# Mutations in an antibody Fv against a DUF2653 protein

The target is a DUF2653 domain-containing protein from Bacillales, possibly just one domain of it.

Target sequence: MRLDEQDIINAVCLNMSTRKQLEPADIEVVLHWDEEFGYSAEVFWGERSQVLIEANLLEAIEQFMFTQMGERVFRNQIKLDLEDEIVSYIET

The site lies mostly on β-strands and their adjoining loops, where acidic side chains are interspersed with aromatic and aliphatic ones. The binder is an antibody Fv.

Starting design: VH: QVQLVQSGAEVKKPGSSVKVSCKASGYKLRSHKMHWVRQAPGQGLEWIGVINLSNGKTAYNQKFKGRATITADKSTSTAYMELSSLRSEDTAVYYCARAVLAREVLVFYLGVWGQGTLVTVSS VL: QIQLTQSPSSLSASVGDRVTITCSASSSEGPLYWYQQKPGKAPKAWIYKASNLASGVPSRFSGSGSGTDYTLTISSLQPEDFATYYCQQNYGKLATFGGGTKVEIK

Predicted starting complex, target first:
């Protein structure tokens, strides 16, 4: 199963909306890749922001799979990859 | 390491436009934000705006809204800043700068800067 | 947009002096940074998140502050510290620089 960049952004938005008690539409997510520091995201809401590292992204995807797809997946099944965009594969 | 290489110096007349380019080179870097900052001779740093390279969204210093246009070409890793209706007070060095993660404290800072592009506006 | 007010705009001090530069922010919401700039060069990141020294920054530099009031201190000024120092704050997607403080050696 493959999640595209928008799917990952949606997973992060939902995770942050729950944690911060915000509407998902009020949250903006920017995904990053860098060879030195790997995968990360910046999350913006109102006049605030927060950085999420790879572990936070995997947690958001895990929760998204459970709550939105009805699938229990573990972090070792979730593989971030860099194609034309940042994507995730779920290995079964 | 990532480097930012800007286009060369330009001399412009009042009322015209200038478009400065900034190309990322080095290791594969998917930083999704590029900032533009200028500095007039003998003056401080002035933030112009930023572009998110993944979705093309921009944010501008209100002073430059309507005159500055920041764009990017993701396929060439190049950002552009165009300033229209040039005036003599727009004479400055224009920098591009890229966000870098400080992992120990989880913040992004402007850690990679281009060499600067001198734009001179004179009649 | 947010405002950053640096004080003083310039100062002269002797080698060995303790120097303190202030930055007052109109918002308490974003992380605050310090940049050092020498003439003819791009700025260099100096201090992140108020108090964290960038790699290679001498230990005579320190930063402190929270909320809206921040300081950069040089405990014993050296000739190589002659530069202009800028504070900078992010506010959502926006960024703002302070007006700068030029440090000159007497």
């Amino acid at each position: 199963m493959r999640l595209d960049e928008q799917d990952i952004i949606n997973a992060v938005c939902l995770n942050m909306s729950t944690r911060k008690q915000l509407e998902p539409a009020d949250i903006e997510v920017v995904l990053h890749w860098d060879e030195e520091f790997g995968y990360s995201a910046e999350v913006f809401w109102g006049e605030r922001s927060q950085v999420l590292i790879e572990a936070n992204l995997l947690e958001a995807i895990e929760q998204f799979m459970f709550t939105q797809m009805g699938e229990r997946v573990f972090r070792n099944q979730i593989k971030l990859d860099l194609e034309d965009e940042i994507v995730s594969y779920i290995e079964t | 390491q990532v480097q930012l290489v800007q286009s060369g110096a330009e001399v412009k007349k009042p009322g015209s436009s200038v478009k400065v380019s900034c190309k990322a080179s080095g290791y594969k870097l998917r930083s999704h934000k590029m900032h533009w900052v200028r500095q007039a001779p003998g003056q401080g740093l002035e933030w112009i705006g930023v572009i998110n390279l993944s979705n093309g969204k921009t944010a501008y210093n209100q002073k430059f809204k309507g005159r500055a246009t920041i764009t990017a070409d993701k396929s060439t890793s190049t950002a552009y800043m165009e300033l229209s209706s040039l005036r003599s007070e727009d004479t400055a060095v224009y920098y591009c700068a890229r966000a870098v993660l400080a992992r120990e404290v989880l913040v992004f800072y402007l850690g990679v800067w281009g060499q600067g592009t001198l734009v001179t506006v004179s009649s | 947009q947010i405002q950053l007010t640096q004080s003083p705009s310039s100062l002269s001090a002797s080698v060995g002096d303790r120097v303190t530069i202030t930055c007052s922010a109109s918002s308490s919401e974003g992380p605050l940074y310090w940049y050092q700039q020498k003439p003819g060069k791009a700025p260099k990141a100096w201090i992140y998140k108020a108090s964290n020294l960038a790699s290679g920054v001498p230990s005579r530099f320190s930063g402190s502050g929270s909320g809206t009031d921040y300081t950069l201190t040089i405990s014993s000024l050296q000739p190589e510290d002659f530069a202009t120092y800028y504070c900078q704050q992010n506010y959502g997607k926006l960024a703002t620089f302070g007006g700068g403080t030029k440090v000159e050696i007497k």

The structures and all effects on binding come from computation, and none has been measured. Binder residues carry H: or L: for the heavy or light chain and are numbered sequentially along each; target residues have no prefix. Each mutant is made from the current lead, initially the starting design.

1. Tyrosine goes in place of H:Lys57 in CDR-H2, and glutamate in place of H:Leu101 in CDR-H3. The lysine grazes Glu28, while the leucine rests against Phe37. In this mutant, predicted target binding is greatly diminished. No reliable pose emerges. A carboxylate beside a phenyl ring on an acidic surface is a plausible liability, but the two mutations cannot be separated.

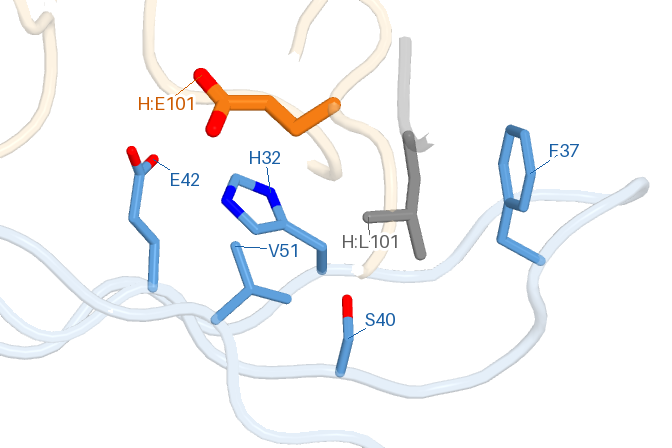
Glutamate in place of H:Leu101, with the old side chain gray, the new one orange, and target residues including Phe37 and Glu42 blue. Dashes in these pictures mark polar contacts in a single prediction; the discussion ignores those that don't recur across predictions.

2. This mutant has valine in place of H:Phe108 in CDR-H3 and asparagine in place of L:Tyr91 in CDR-L3. The phenylalanine lies across His32, Glu42 and Val51; the tyrosine leans on Glu47 and hydrogen-bonds to it. The variant shows sharply reduced binding in the prediction. Its placement is uncertain. Valine may be too short to cover the phenylalanine's patch, although two rings are removed at once.

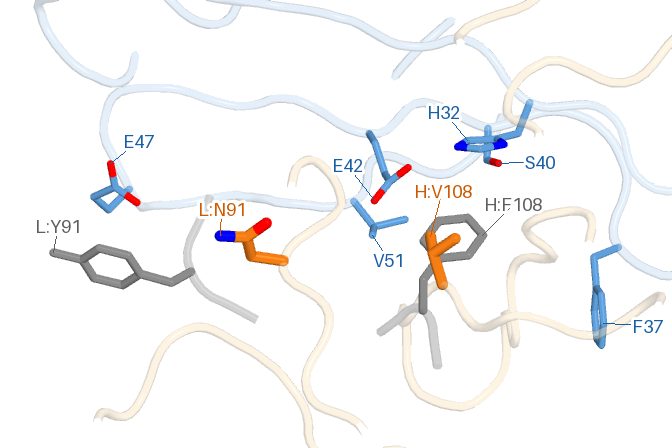
Valine in place of H:Phe108 and asparagine in place of L:Tyr91, with His32, Glu42, Glu47 and Val51.

3. Serine goes in place of L:Gly92, a CDR-L3 residue whose backbone hydrogen-bonds to that of Glu47. Predicted recognition of the target is poorer. There is no dependable geometry to inspect, but glycine probably permits a close approach or backbone conformation that even a small side chain hinders.

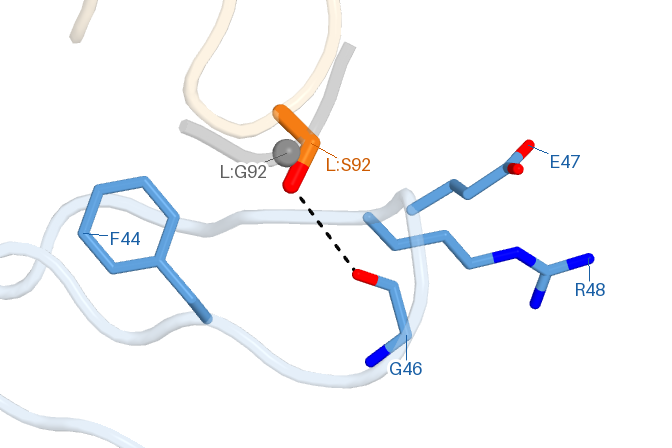
Serine in place of L:Gly92, with Phe44, Gly46, Glu47 and Arg48.

4. In CDR-H1, serine goes in place of H:Arg30, which pairs backbone to backbone with Trp33, lies against Leu82 and hydrogen-bonds to the Glu83 backbone. The variant is expected to engage the target about as strongly as the current lead. Serine only brushes Leu82, and H:Asn52 loses its packing against Val30. These contacts seem dispensable here, but the mutation is not kept.

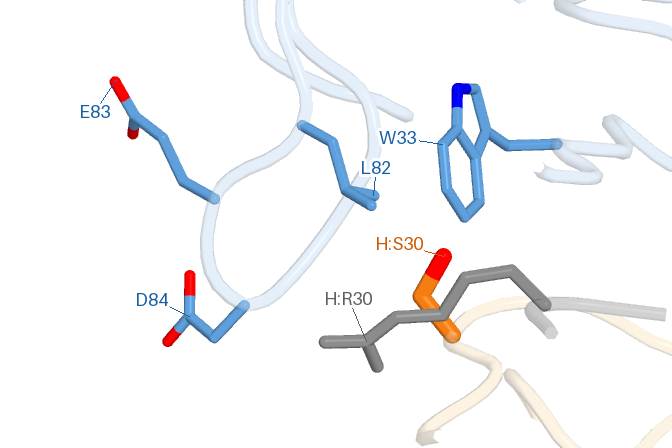
Serine in place of H:Arg30, with Trp33, Leu82, Glu83 and Asp84.

5. Threonine goes in place of H:Lys28, a CDR-H1 residue in light contact with Trp33, Glu35 and Leu82. For the modelled complex, this is essentially an affinity-neutral change. Threonine just reaches Glu35, and H:Arg30 loses its bond to the Glu83 backbone. The lysine side chain apparently contributes little, and the current lead stands.

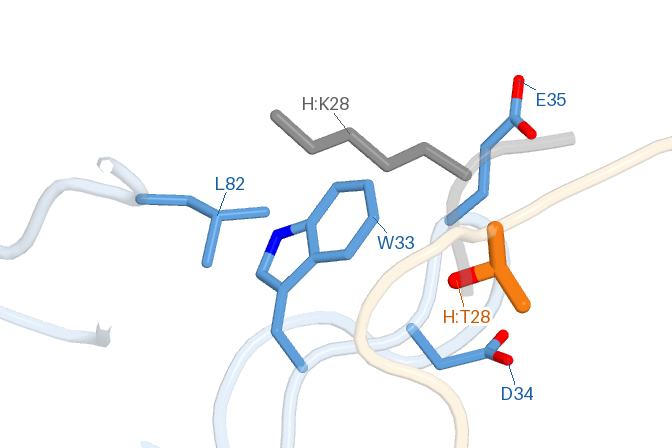
Threonine in place of H:Lys28, with Trp33, Asp34, Glu35 and Leu82.

6. CDR-H1 receives asparagine in place of H:Arg30 and tyrosine in place of H:His32. The arginine contacts Trp33, Leu82 and Glu83, and the histidine sits against Leu31. The computed verdict is a roughly equivalent binder. Asparagine hydrogen-bonds to the Asp84 backbone, while tyrosine skims the stretch from Leu31 to Asp34. The new bond may offset some losses, or the loop may simply be tolerant. Neither mutation is retained.

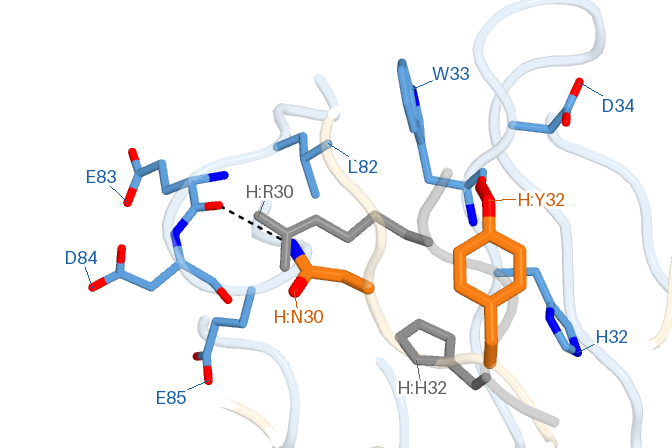
Asparagine in place of H:Arg30 and tyrosine in place of H:His32, with Trp33, Asp34, Leu82 and Asp84.

7. Leucine goes in place of H:Asn52, which meets Val30 from CDR-H2, and asparagine in place of L:Tyr91, the partner of Glu47. Predicted target binding is preserved, and the current lead stays. Leucine still covers Val30. The new asparagine makes a backbone hydrogen bond with Ser49, while L:Gly92 loses its bond to Glu47. Since the tyrosine can be spared in this pairing, suspicion in mutant 2 falls more on the loss of H:Phe108.

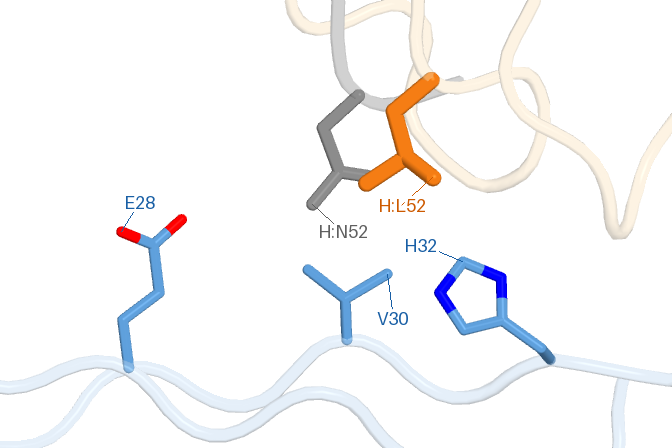
Leucine in place of H:Asn52, with the target's Glu28, Val30 and His32.

8. Arginine goes in place of L:Lys93 in CDR-L3, which lies along Glu28 and Phe44 and forms a salt bridge with the glutamate. The variant shows practically unchanged binding in the model. Arginine reproduces those contacts, suggesting that either long, positive side chain serves. The lysine remains.

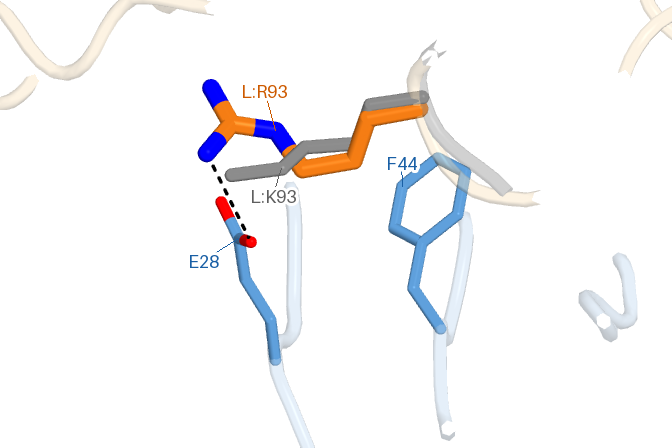
Arginine in place of L:Lys93, with Glu28 and Phe44.

9. Tyrosine goes in place of H:Phe108, adding a hydroxyl to the ring that covers His32, Glu42 and Val51. Recognition of the target is predicted to be poorer. The complex has no well-defined arrangement, so the cause is conjectural: the hydroxyl may crowd the patch or become buried without a good partner.

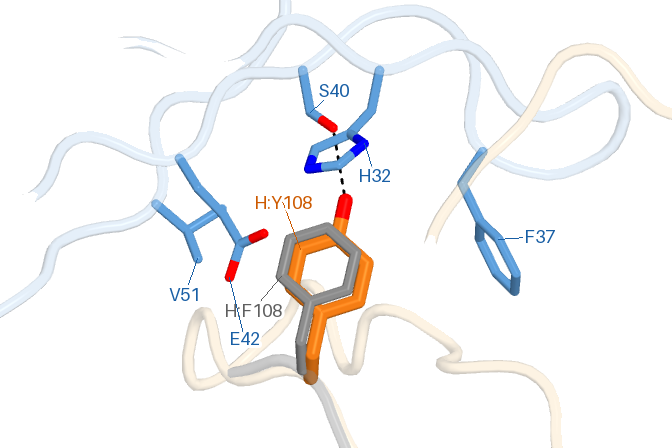
Tyrosine in place of H:Phe108, with His32, Ser40, Glu42 and Val51.

10. This mutant combines tyrosine in place of H:Leu101, the neighbor of Phe37, with tyrosine in place of H:Phe108, over His32, Glu42 and Val51. It is expected to engage the target less strongly than the current lead. Its contacts cannot be assigned reliably. The mutation at H:108 could account for the decline alone, and the second tyrosine brings no evident rescue.

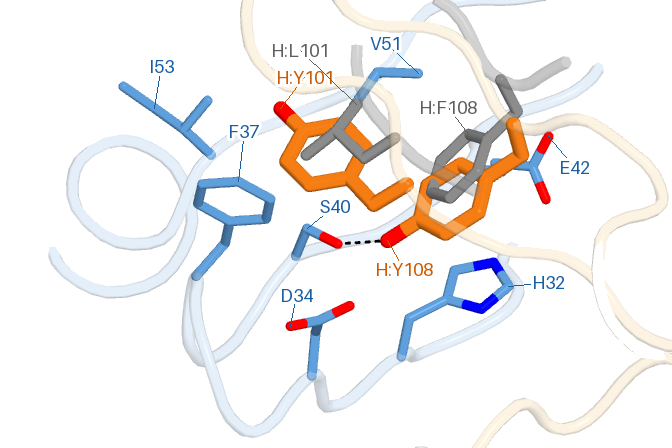
Tyrosines in place of H:Leu101 and H:Phe108, with His32, Phe37, Glu42 and Val51.

11. Arginine goes in place of H:Lys33, the CDR-H1 residue that forms a salt bridge with Glu42. In the modelled complex, this is an affinity-enhancing change, and the mutant becomes the current lead. Arginine keeps the bridge and also settles against Val30 and Phe44. Its longer reach and flat guanidinium group probably let it satisfy the charge while covering the adjacent nonpolar surface.

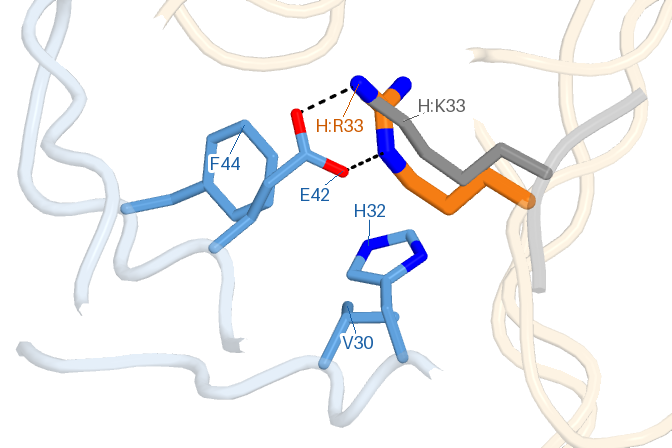
Arginine in place of H:Lys33, with Val30, His32, Glu42 and Phe44.

12. Glutamine goes in place of H:Asn52, which now hydrogen-bonds to Glu28 besides touching Val30, and alanine in place of H:Val107, which grazes Val51 from CDR-H3. The computed verdict is a severely impaired binder. Glutamine retains Val30 but drops the Glu28 bond, and alanine still grazes Val51. H:Arg33 comes off Val30, although H:His32 gains a bond to the Trp33 backbone. Leucine was tolerated at H:52 before the arginine arrived, so the longer amide may disturb this newer arrangement; the alanine could also contribute.

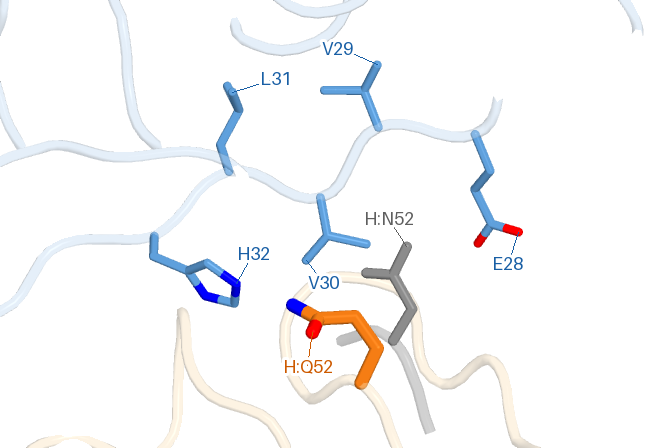
Glutamine in place of H:Asn52, with the target strand from Glu28 to His32.

13. Isoleucine goes in place of H:Ser31 in CDR-H1, and alanine in place of H:Lys57. The serine lightly touches Leu31, His32 and Trp33, as the lysine does Glu28. Predicted target binding is about preserved. Isoleucine finds no lasting contact, and alanine stays at the fringe of Glu28. Neither original side chain seems to bear much load, and the current lead is unchanged.

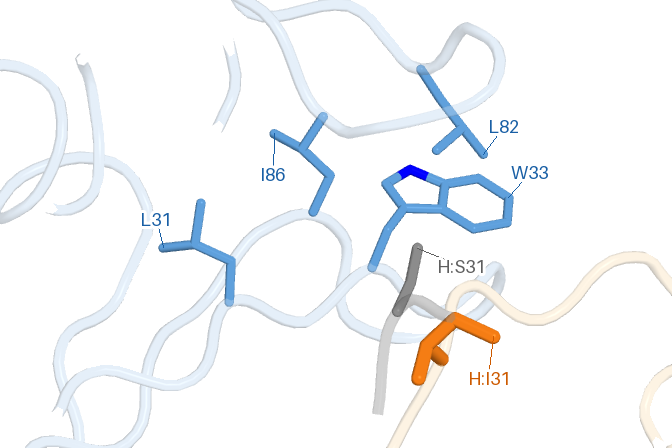
Isoleucine in place of H:Ser31, with Leu31, Trp33, Leu82 and Ile86.

14. Near the start of CDR-H3, proline goes in place of H:Ala99, which has no consistent target contact. The variant shows improved predicted binding and becomes the current lead, retaining H:Arg33. Proline itself only brushes His32 and Glu42. Elsewhere, H:Ser31 gains a hydrogen bond to His32 and H:Arg30 recovers the backbone pairing with Trp33 seen at the start, while H:Asn52 loses its packing on Val30. Proline probably acts indirectly, restraining its own loop and helping CDR-H1 seat against the target strand.

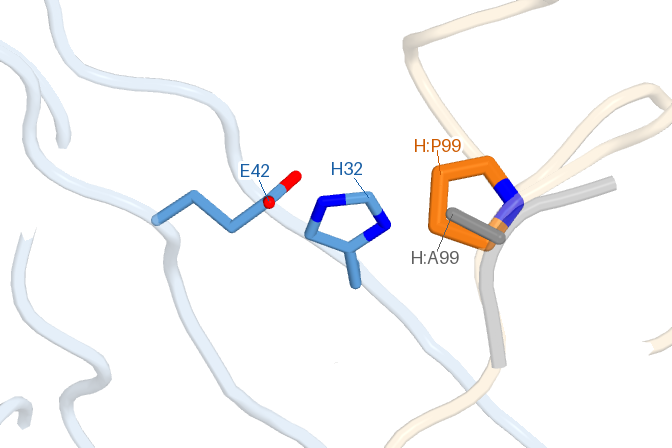
Proline in place of H:Ala99, with the target's His32 and Glu42.

15. Tyrosine goes in place of H:His32, and proline in place of H:Arg103 in CDR-H3. The histidine now lies against Leu31 and the helical residue Glu5, hydrogen-bonding to the latter; the arginine rests on Phe37 and bonds to its backbone. Modelled recognition of the target is intact, with no clear gain. Tyrosine skims Leu31 and His32, and proline maintains the Phe37 packing. Both hydrogen bonds appear expendable, but neither mutation is carried forward.

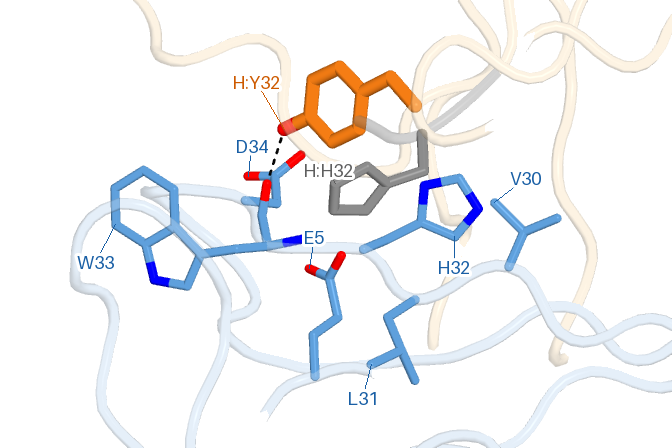
Tyrosine in place of H:His32, with the target's Glu5, Leu31, His32 and Trp33.

16. Methionine goes in place of H:His32, the partner of Glu5 and Leu31, and histidine in place of H:Arg98, which sits at the base of CDR-H3 without a persistent target contact. The variant is predicted to engage the target far more strongly than the current lead, and replaces it. H:Met32 makes a backbone hydrogen bond with the target's His32, H:His98 remains out of steady contact, and H:Arg103 loses its bond to the Phe37 backbone. These contacts hardly explain so large a gain. The loops may pack together better, but neither mutation can be credited alone.

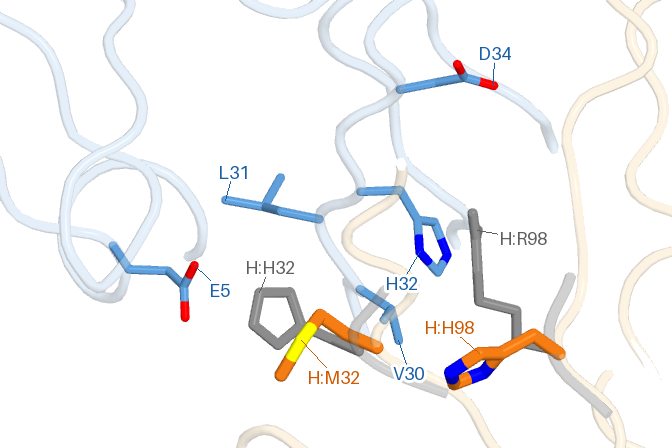
Methionine in place of H:His32 and histidine in place of H:Arg98, with the target's Glu5, Leu31 and His32.

Mutant 16 is the best design overall, carrying H:Met32, H:Arg33, H:His98 and H:Pro99. Its modelled interface is well defined, and its predicted binding is far better than that of the starting design.

Final design: VH: QVQLVQSGAEVKKPGSSVKVSCKASGYKLRSMRMHWVRQAPGQGLEWIGVINLSNGKTAYNQKFKGRATITADKSTSTAYMELSSLRSEDTAVYYCAHPVLAREVLVFYLGVWGQGTLVTVSS VL: QIQLTQSPSSLSASVGDRVTITCSASSSEGPLYWYQQKPGKAPKAWIYKASNLASGVPSRFSGSGSGTDYTLTISSLQPEDFATYYCQQNYGKLATFGGGTKVEIK

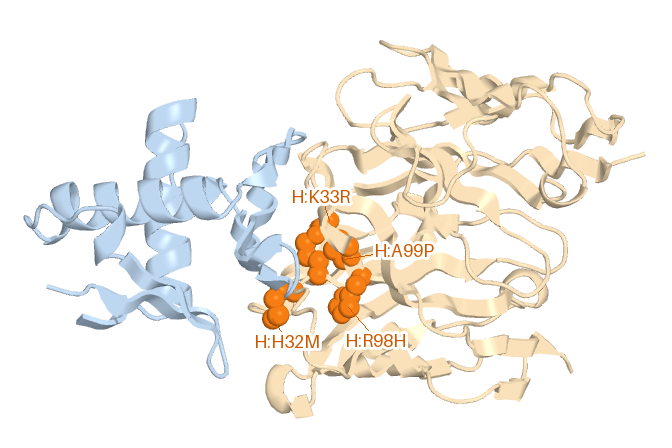
The whole final complex, with the target pale blue, the binder pale orange, and side chains that differ from the start as orange spheres.

The predictions favor a binder that meets this target's acidic residues with long, positive side chains that also cover nonpolar surface. Arginine is preferred at H:33, against Glu42, Val30 and Phe44, while lysine or arginine serves at L:93 against Glu28 and Phe44. In the final model, H:Arg30 and the framework residue H:Lys74 also pair with Glu5, and L:Glu29 answers the basic Arg48.

They also favor phenylalanine at H:108 over His32, Glu42 and Val51, glycine at L:92 beside the Glu47 backbone, and a CDR-H1 that makes backbone hydrogen bonds along His32, Trp33 and Glu35. Proline at H:99 and the combination of H:Met32 with H:His98 help, probably through loop shape. The side chains at H:28, H:30, H:31 and H:103 look more forgiving.

The changes to avoid, on these predictions, are tyrosine at H:108 and serine at L:92. Valine at H:108, glutamate at H:101 and glutamine at H:52 are suspect as well, though each is seen only alongside a second mutation.